Scientist: The target is the Mini-ribonuclease 3-like protein from Fusobacteriaceae: MVNIDLKDAGGLPLAYLGDAVWELTVREYFVEKGYKINTMNKKVKKLVNAKAQSVIFKSILEDLDEDYKAVARRAKNSNIKSFPRSCSIMEYREATAFEALIAAFYINGETCRIKKILENHISEGEK

The starting antibody Fv, numbered sequentially along each chain, is: VH: EVQLQQSGPELVKPGASVKVSCKASGYGFKINSAYWVKQSHGKSLEWIGYIDASVNLVSYNQKFKGKATLTVDKSSSTAFMHLNSLTSEDSAVYYCARQRPFSRDYKVYWGQGTSVTVSS VL: DIVLTQSPASLAVSLGQRATISCKASQSLLGVVQNFLNWYQQKPGQPPKLLIYAGSNLASAIPARFSGSGSGTDFTLNIHPVQEEDAATYYCQQHLNLPYTFGGGTKLEIK

In silico complex, binder last:
Amino acid sequence: MVNIDLKDAGGLPLAYLGDAVWELTVREYFVEKGYKINTMNKKVKKLVNAKAQSVIFKSILEDLDEDYKAVARRAKNSNIKSFPRSCSIMEYREATAFEALIAAFYINGETCRIKKILENHISEGEK
Amino acid sequence: EVQLQQSGPELVKPGASVKVSCKASGYGFKINSAYWVKQSHGKSLEWIGYIDASVNLVSYNQKFKGKATLTVDKSSSTAFMHLNSLTSEDSAVYYCARQRPFSRDYKVYWGQGTSVTVSS
Amino acid sequence: DIVLTQSPASLAVSLGQRATISCKASQSLLGVVQNFLNWYQQKPGQPPKLLIYAGSNLASAIPARFSGSGSGTDFTLNIHPVQEEDAATYYCQQHLNLPYTFGGGTKLEIK
């Protein structure tokens, strides 16, 4: 049994885990829809990138419990030494915070919340 | 110190509706999510549904779809459960509950319960 | 739906002895990092009180005479030594998959 205290967990280690959880969630969703692999890869990449994750982060932050906001804050304020040219430093920080939140939800067993977040950001034609 | 305060007991006739409220008291604790549970006299607990207003998620136990409607008023930090078309089988104590996610002191906060009695 | 089967439905235990309550799940409650099983105590006229979370972790302010064990599908609540205030009904509850479900309950009486 993994024992993680989310009050003390580092933001970057959580983001590392959350990156995998988010991608898994997105991939599962589109696999269940039966897309061809090339189409599925394009749809997954639209949601598994820093710009998309920054948008999603901003859409959920205000309504979160303070405990979750603290996790996001620690991840957003991490010492980031480099980031992809495809996004701004702020977008990358927000994407990191998003991934840390996804990890926290996952550890707490709130997988339905993660799936709903995904569904809220899927275009209507892809549902 | 933290309490979920539920609305008072209801005595109603068959076919009526009731709306049960659940509000956090004692600190600036937001109610963005809540579970609802039914307990008939002398019986086990039944999970009715879950609402998470932060992501507009509402999930119902299939048994209670069409019977219960869950909402949250974010401005008053109050969760609500509306029960419609009441019958004697709806007579029970109804609880709201909420988990605190981030503690070595993992906690589930429970309201005191709301007794609903459906009597002809 | 995940079915939780508690046994026994009731038991009577002498003061100071051990009470053992079983909860069996129709499918594994082990998630990625923890078991999603809680144990509750409920006395008449009161809401449930959390005793054990994640199968084996003692909840805040709960006496050490309560312990939980097991993983996956088989879980056990132990109370040792049993005291008079332990007379209550005990429920297991899973929160791995919606709908969340409860066991049928085990009524503990003190002889």
């Amino acid at each position: 049994m993994v024992n993680i205290d989310l009050k003390d967990a580092g933001g970057l280690p959580l983001a590392y885990l959350g990156d995998a959880v988010w991608e898994l969630t997105v991939r599962e969703y589109f696999v269940e829809k039966g897309y061809k692999i090339n189409t599925m890869n394009k749809k997954v990449k639209k949601l598994v990138n820093a710009k998309a994750q920054s948008v999603i982060f901003k859409s959920i932050l205000e309504d979160l419990d303070e405990d979750y906001k603290a996790v996001a804050r620690r991840a957003k304020n991490s010492n980031i030494k480099s980031f992809p040219r495809s996004c701004s430093i702020m977008e990358y920080r927000e994407a990191t915070a998003f991934e840390a939140l996804i990890a926290a939800f996952y550890i707490n067993g709130e997988t339905c919340r993660i799936k709903k977040i995904l569904e809220n950001h899927i275009s209507e034609g892809e549902k | 110190e933290v309490q979920l305060q539920q609305s008072g007991p209801e005595l109603v006739k068959p076919g009526a509706s009731v709306k049960v409220s659940c509000k956090a008291s004692g600190y600036g604790f937001k109610i963005n999510s809540a579970y609802w549970v039914k307990q008939s006299h002398g019986k086990s607990l039944e999970w009715i549904g879950y609402i998470d207003a932060s992501v507009n998620l509402v999930s119902y136990n299939q048994k209670f779809k069409g019977k219960a409607t869950l909402t949250v008023d974010k401005s008053s930090s109050t969760a609500f459960m509306h029960l419609n078309s009441l019958t004697s089988e709806d007579s029970a104590v109804y609880y709201c509950a909420r988990q605190r996610p981030f503690s070595r002191d993992y906690k589930v906060y429970w309201g005191q319960g709301t007794s609903v009695t459906v009597s002809s | 739906d995940i079915v939780l089967t508690q046994s026994p439905a009731s038991l009577a235990v002498s003061l100071g002895q051990r009470a053992t309550i079983s909860c069996k799940a129709s499918q594994s409650l082990l998630g990625v990092v923890q078991n999603f099983l809680n144990w509750y105590q409920q006395k008449p006229g009161q809401p449930p009180k959390l005793l054990i979370y994640a199968g084996s972790n003692l909840a805040s302010a709960i006496p050490a005479r309560f312990s939980g064990s097991g993983s996956g599908t088989d879980f056990t609540l132990n109370i040792h030594p049993v005291q008079e205030e332990d007379a209550a009904t005990y429920y297991c509850q899973q929160h791995l998959n919606l709908p969340y479900t409860f066991g049928g309950g085990t009524k503990l009486e003190i002889k």

Colleague: Every structure and outcome here is a computed prediction rather than a laboratory measurement.

Scientist: What does light F36M do in CDR-L1?

Colleague: Predicted binding is about the same, so the starting design stays. An aromatic ring becomes a flexible hydrophobic chain, but neither version has a reliable placement on the target, so there are no contacts to compare.

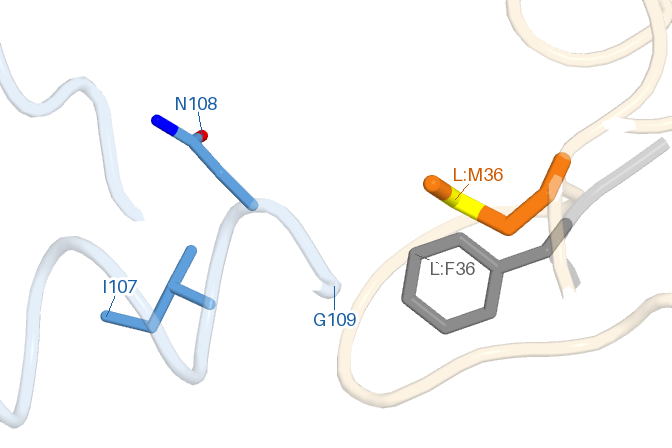
Light F36M near target I107, N108 and G109, with the old side chain gray, the new one orange and target residues blue. The close-ups each come from a single predicted structure, whose polar contacts are dashed; only those that persist from model to model count as bonds in the text.

Scientist: And heavy D52W/R104Y, in CDR-H2 and CDR-H3?

Colleague: That is a poorer predicted binder, and we drop it. Charged side chains give way to large aromatics, but the placement is uncertain before and after, leaving the decline unexplained.

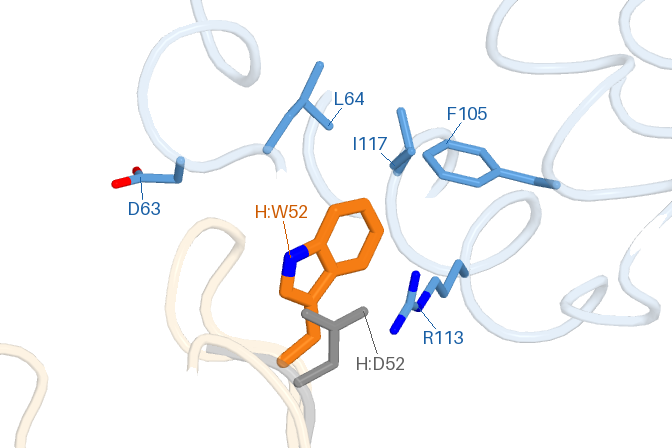
Heavy D52W near target D63, L64, F105, R113 and I117.

Scientist: How about heavy L57D with light F36V?

Colleague: The pair is predicted to weaken binding and is set aside. CDR-H2 gains a negative charge and CDR-L1 loses a ring. With the docking still unsettled, contacts cannot say which matters.

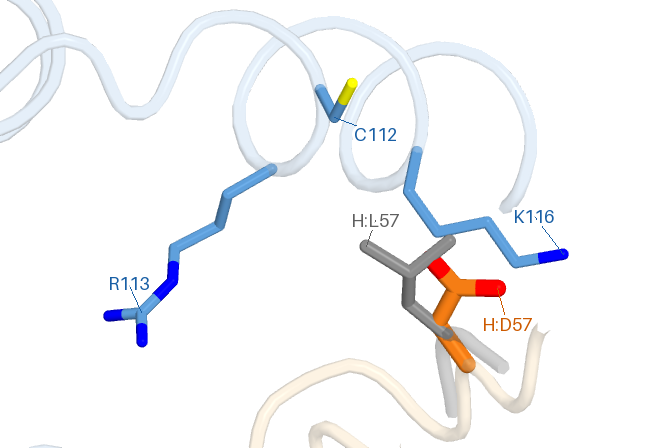
Heavy L57D near target C112, R113 and K116.

Scientist: What happens with heavy S54A, in CDR-H2?

Colleague: It is expected to enhance affinity and becomes the best design so far. The model now settles on a placement, with heavy A54 against target D63. Perhaps this spot suits a small nonpolar group better than a hydroxyl that needs a hydrogen-bond partner.

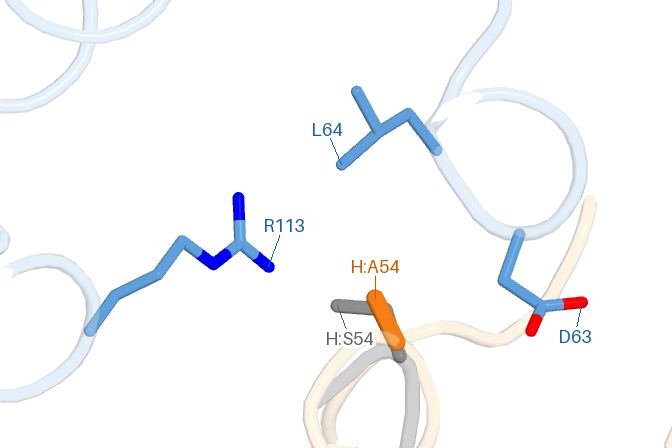
Heavy S54A near target D63, L64 and R113.

Scientist: Next is heavy F102A/S103G, in CDR-H3.

Colleague: This is a far poorer predicted binder, so it is discarded. Heavy F102 nestles among target L6, K7, D67, Y68 and V71, while heavy S103 only grazes target I4. After the mutations, no dependable placement remains. Losing the ring is the likelier cause, though glycine could also loosen the loop.

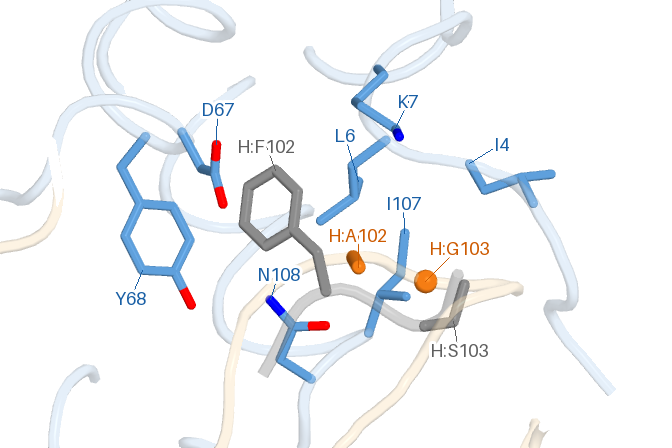
Heavy F102A/S103G near target I4, L6, K7, D67, Y68, I107 and N108.

Scientist: What about light V32F/N97D?

Colleague: Together they are predicted to strengthen binding, and both carry forward. In CDR-L1, valine meets only target Y106, whereas phenylalanine also reaches L17 and I107, plausibly covering that hydrophobic patch better. Light 97, in CDR-L3, has no lasting contact in either form, though its contribution isn't isolated. The gain comes despite heavy D52 now lying near the like charge of target E110.

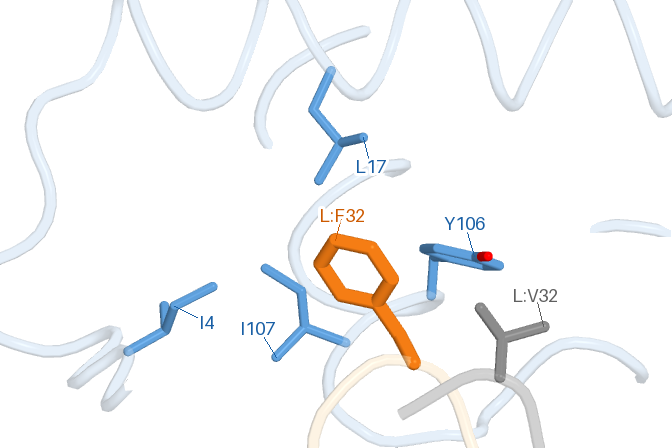
Light V32F near target I4, L17, Y106 and I107.

Scientist: How does heavy D52R/R104N fare?

Colleague: It is expected to reduce affinity, and we keep neither mutation. Heavy D52's awkward approach to target E110 goes, but so do its salt bridge with target R113 and heavy R104's with target D5. The antibody docks differently, with heavy R52 hydrogen-bonding to target S59 and pairing with E124, while heavy N104 finds no regular partner. The new contacts apparently don't make up for the old.

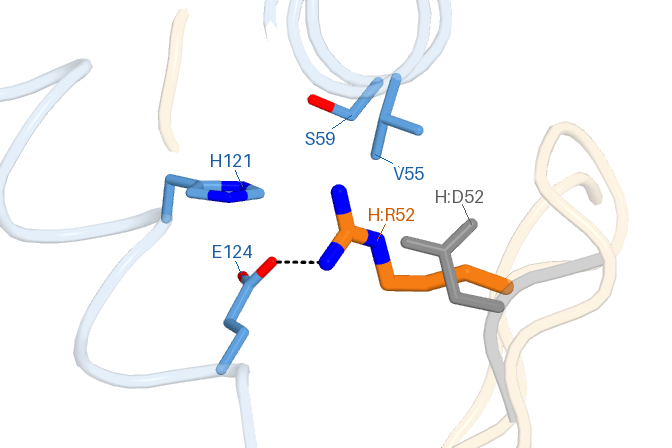
Heavy D52R near target V55, S59, H121 and E124, with the old binder laid onto the new pose.

Scientist: And heavy V55L/P101T?

Colleague: Predicted binding weakens sharply, so the best design so far stands. Heavy V55, in CDR-H2, rests against target R113, K116 and I117 and makes a backbone hydrogen bond to N120. Heavy P101, in CDR-H3, lies against target Y68. The mutant has no trustworthy placement. Leucine may crowd its site, or losing proline may relax the loop.

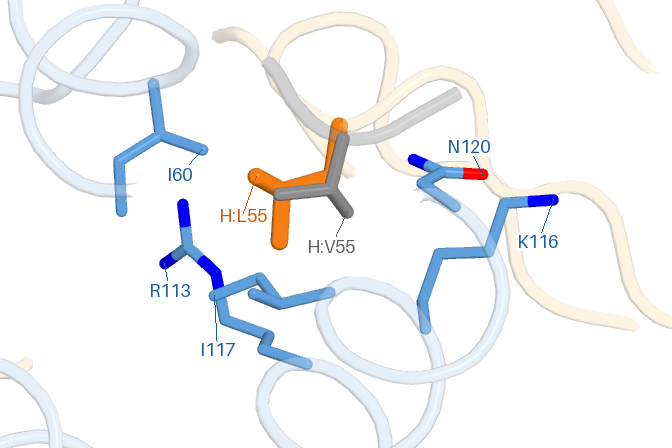
Heavy V55L near target I60, R113, K116, I117 and N120.

Scientist: What comes of heavy F102L with light L98W?

Colleague: It is a much poorer predicted binder and goes no further. The model can no longer place the antibody with confidence, so heavy F102's contacts and light L98's contact with target C112 drop out. Both replacements of heavy F102 fare badly, suggesting its ring matters, but neither comes alone, and tryptophan might be too bulky in CDR-L3.

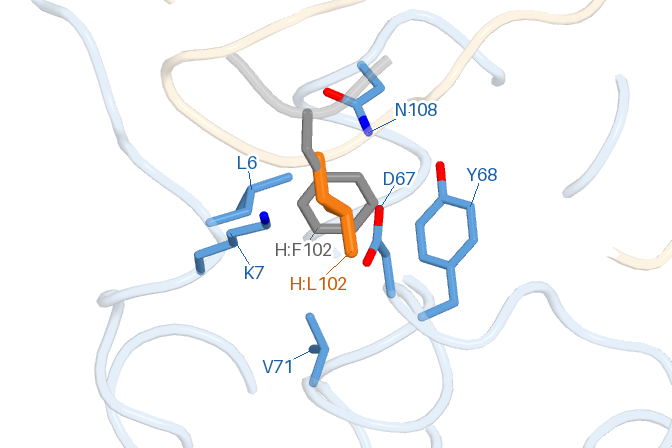
Heavy F102L near target L6, K7, D67, Y68, V71 and N108.

Scientist: This round has light V33A/P99I.

Colleague: The pair is predicted to strengthen binding greatly, making it the best design so far. Light V33 only brushes target V2 and I4, whereas alanine sits against V2. Light 99 has no persistent contact either way.

The heavy chain adjusts too: A54 gains target L64, P101 gains target D65 and D67, and D52 no longer lies near target E110. Heavy V55 and L57 lose target K116 and C112, respectively. The light loops may be letting the antibody seat better, but the local contacts don't explain so large a gain.

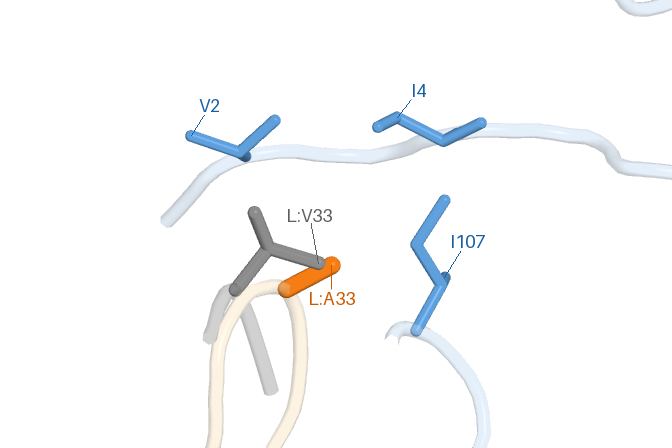
Light V33A near target V2, I4 and I107.

Scientist: What about heavy Y50H with light D97L?

Colleague: Expected affinity hardly moves, and neither is adopted. Histidine loses heavy Y50's hydrogen bond to target R113, in CDR-H2. Light D97 by now hydrogen-bonds to the backbone of target T111 and C112. Leucine cannot, though it keeps the backbone bond with target G109 and the contact with C112. New contacts elsewhere, including heavy L57 with target C112 and light F32 with target V2, may compensate.

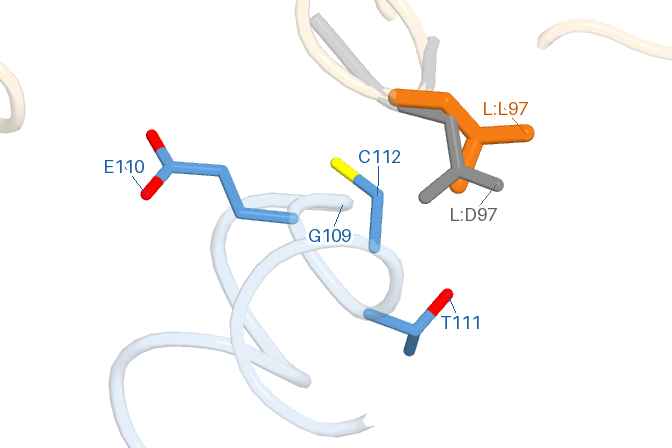
Light D97L near target G109, E110, T111 and C112.

Scientist: And heavy N32R/S33T/R104E?

Colleague: This is a better predicted binder, and all three carry forward. In CDR-H1, heavy R32 trades asparagine's hydrogen bond to the backbone of target D63 for a salt bridge with that residue. Heavy T33 loses serine's faint contact with target D65. Heavy 104 lies against target K7 before and after, where glutamate should suit the positive charge better, although no salt bridge appears. Light F32 also gains contact and a backbone hydrogen bond with target V2. Charge matching is a plausible explanation, but no single mutation can take the credit.

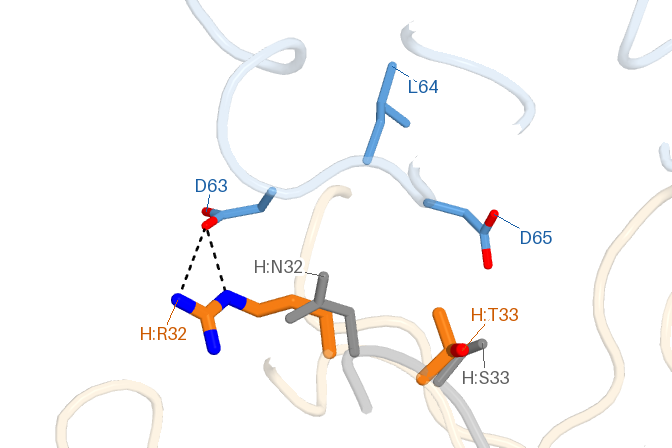
Heavy N32R/S33T near target D63, L64 and D65.

Scientist: What does heavy R100D do in CDR-H3?

Colleague: It is predicted to weaken binding, so arginine stays. The salt bridge with target D67 disappears, and aspartate finds no stable partner. Heavy P101 also loses target D67 and its backbone hydrogen bond to N108, and heavy F102 loses target K7. The arginine seems to hold the loop against this acidic stretch.

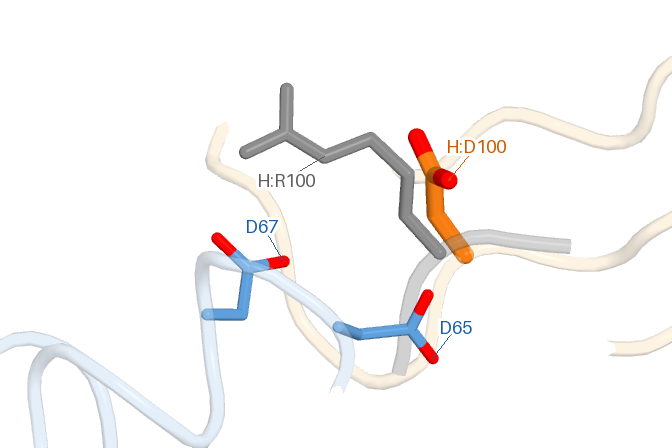
Heavy R100D near target D65 and D67.

Scientist: How about light F32Y?

Colleague: Predicted binding is essentially unchanged, and phenylalanine remains. Tyrosine keeps target V2, Y106 and I107 but loses I4, L17 and the backbone bond with V2. Either ring seems acceptable, with no evident benefit from the hydroxyl.

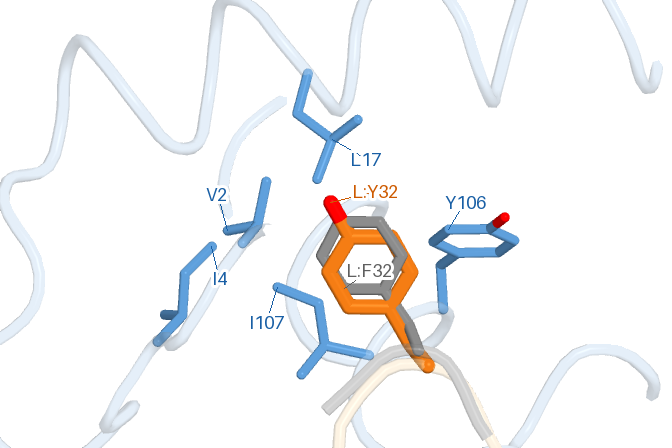
Light F32Y near target V2, I4, L17, Y106 and I107.

Scientist: What happens with heavy R32Y/E104S and light L98D?

Colleague: The combination is expected to reduce affinity and is dropped. Heavy Y32 still touches target D63 but cannot form the salt bridge, and heavy S104 merely skims target K7. Light D98 loses leucine's contact with target C112 and puts a negative charge beside E110. Heavy Y50's hydrogen bond to target R113 also goes, amid other gains and losses. Each mutation could contribute through a poorer charge match.

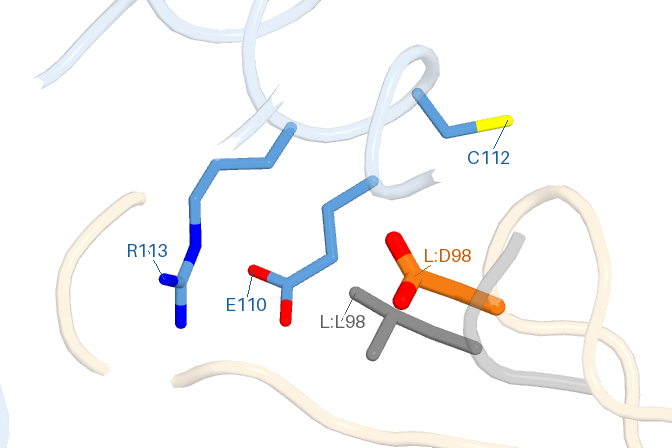
Light L98D near target E110, C112 and R113.

Scientist: And heavy Y106L with light L30I?

Colleague: Expected affinity stays about level, so neither is kept. Heavy 106, in CDR-H3, gives up a marginal contact with target N108. In CDR-L1, isoleucine meets target M1 as leucine does, and light N35 now touches it too. These conservative or peripheral changes seem tolerated.

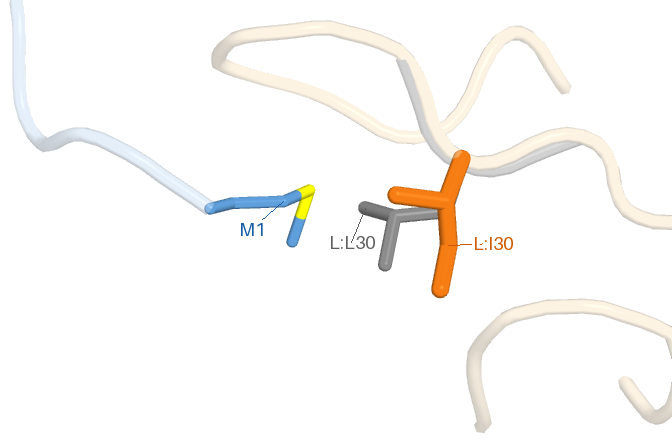
Light L30I near target M1.

Scientist: Which design is best overall?

Colleague: The one with heavy N32R/S33T/S54A/R104E and light V32F/V33A/N97D/P99I. It is a far better predicted binder than the start, with a confidently modelled interface: VH: EVQLQQSGPELVKPGASVKVSCKASGYGFKIRTAYWVKQSHGKSLEWIGYIDAAVNLVSYNQKFKGKATLTVDKSSSTAFMHLNSLTSEDSAVYYCARQRPFSEDYKVYWGQGTSVTVSS VL: DIVLTQSPASLAVSLGQRATISCKASQSLLGFAQNFLNWYQQKPGQPPKLLIYAGSNLASAIPARFSGSGSGTDFTLNIHPVQEEDAATYYCQQHLDLIYTFGGGTKLEIK

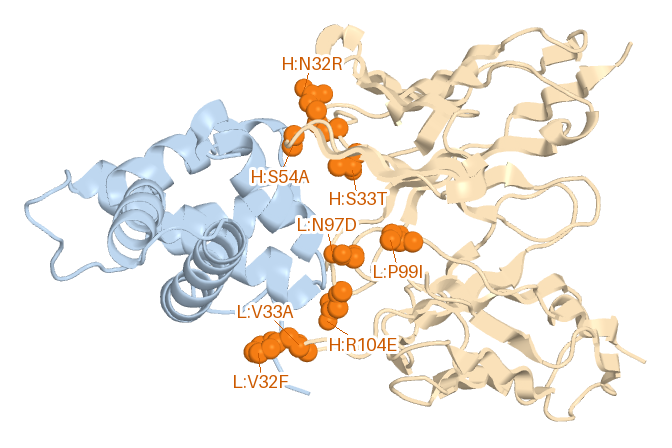
The whole final complex, with the target pale blue, the binder pale orange and side chains that differ from the start as orange spheres.

Scientist: So what does this target want from a binder?

Colleague: The predictions favor aromatic rings at two sites: heavy F102 among target L6, Y68 and V71, and light F32 or Y32 against target Y106 and I107. They also favor matched charges. Heavy R32 and framework K74 pair with target D63, heavy R98 with target D65, heavy R100 with target D67, and heavy D52 with target R113.

Small nonpolar side chains suit heavy 54 and light 33. Heavy V55 and P101 look worth preserving, as does light L98 beside target C112, while light 36 and 97 appear more forgiving.

The predictions argue against an acid at heavy 100. Less certainly, since these mutations come with others, they discourage shrinking heavy F102, reversing heavy D52's charge or placing an acid at light 98 beside target E110.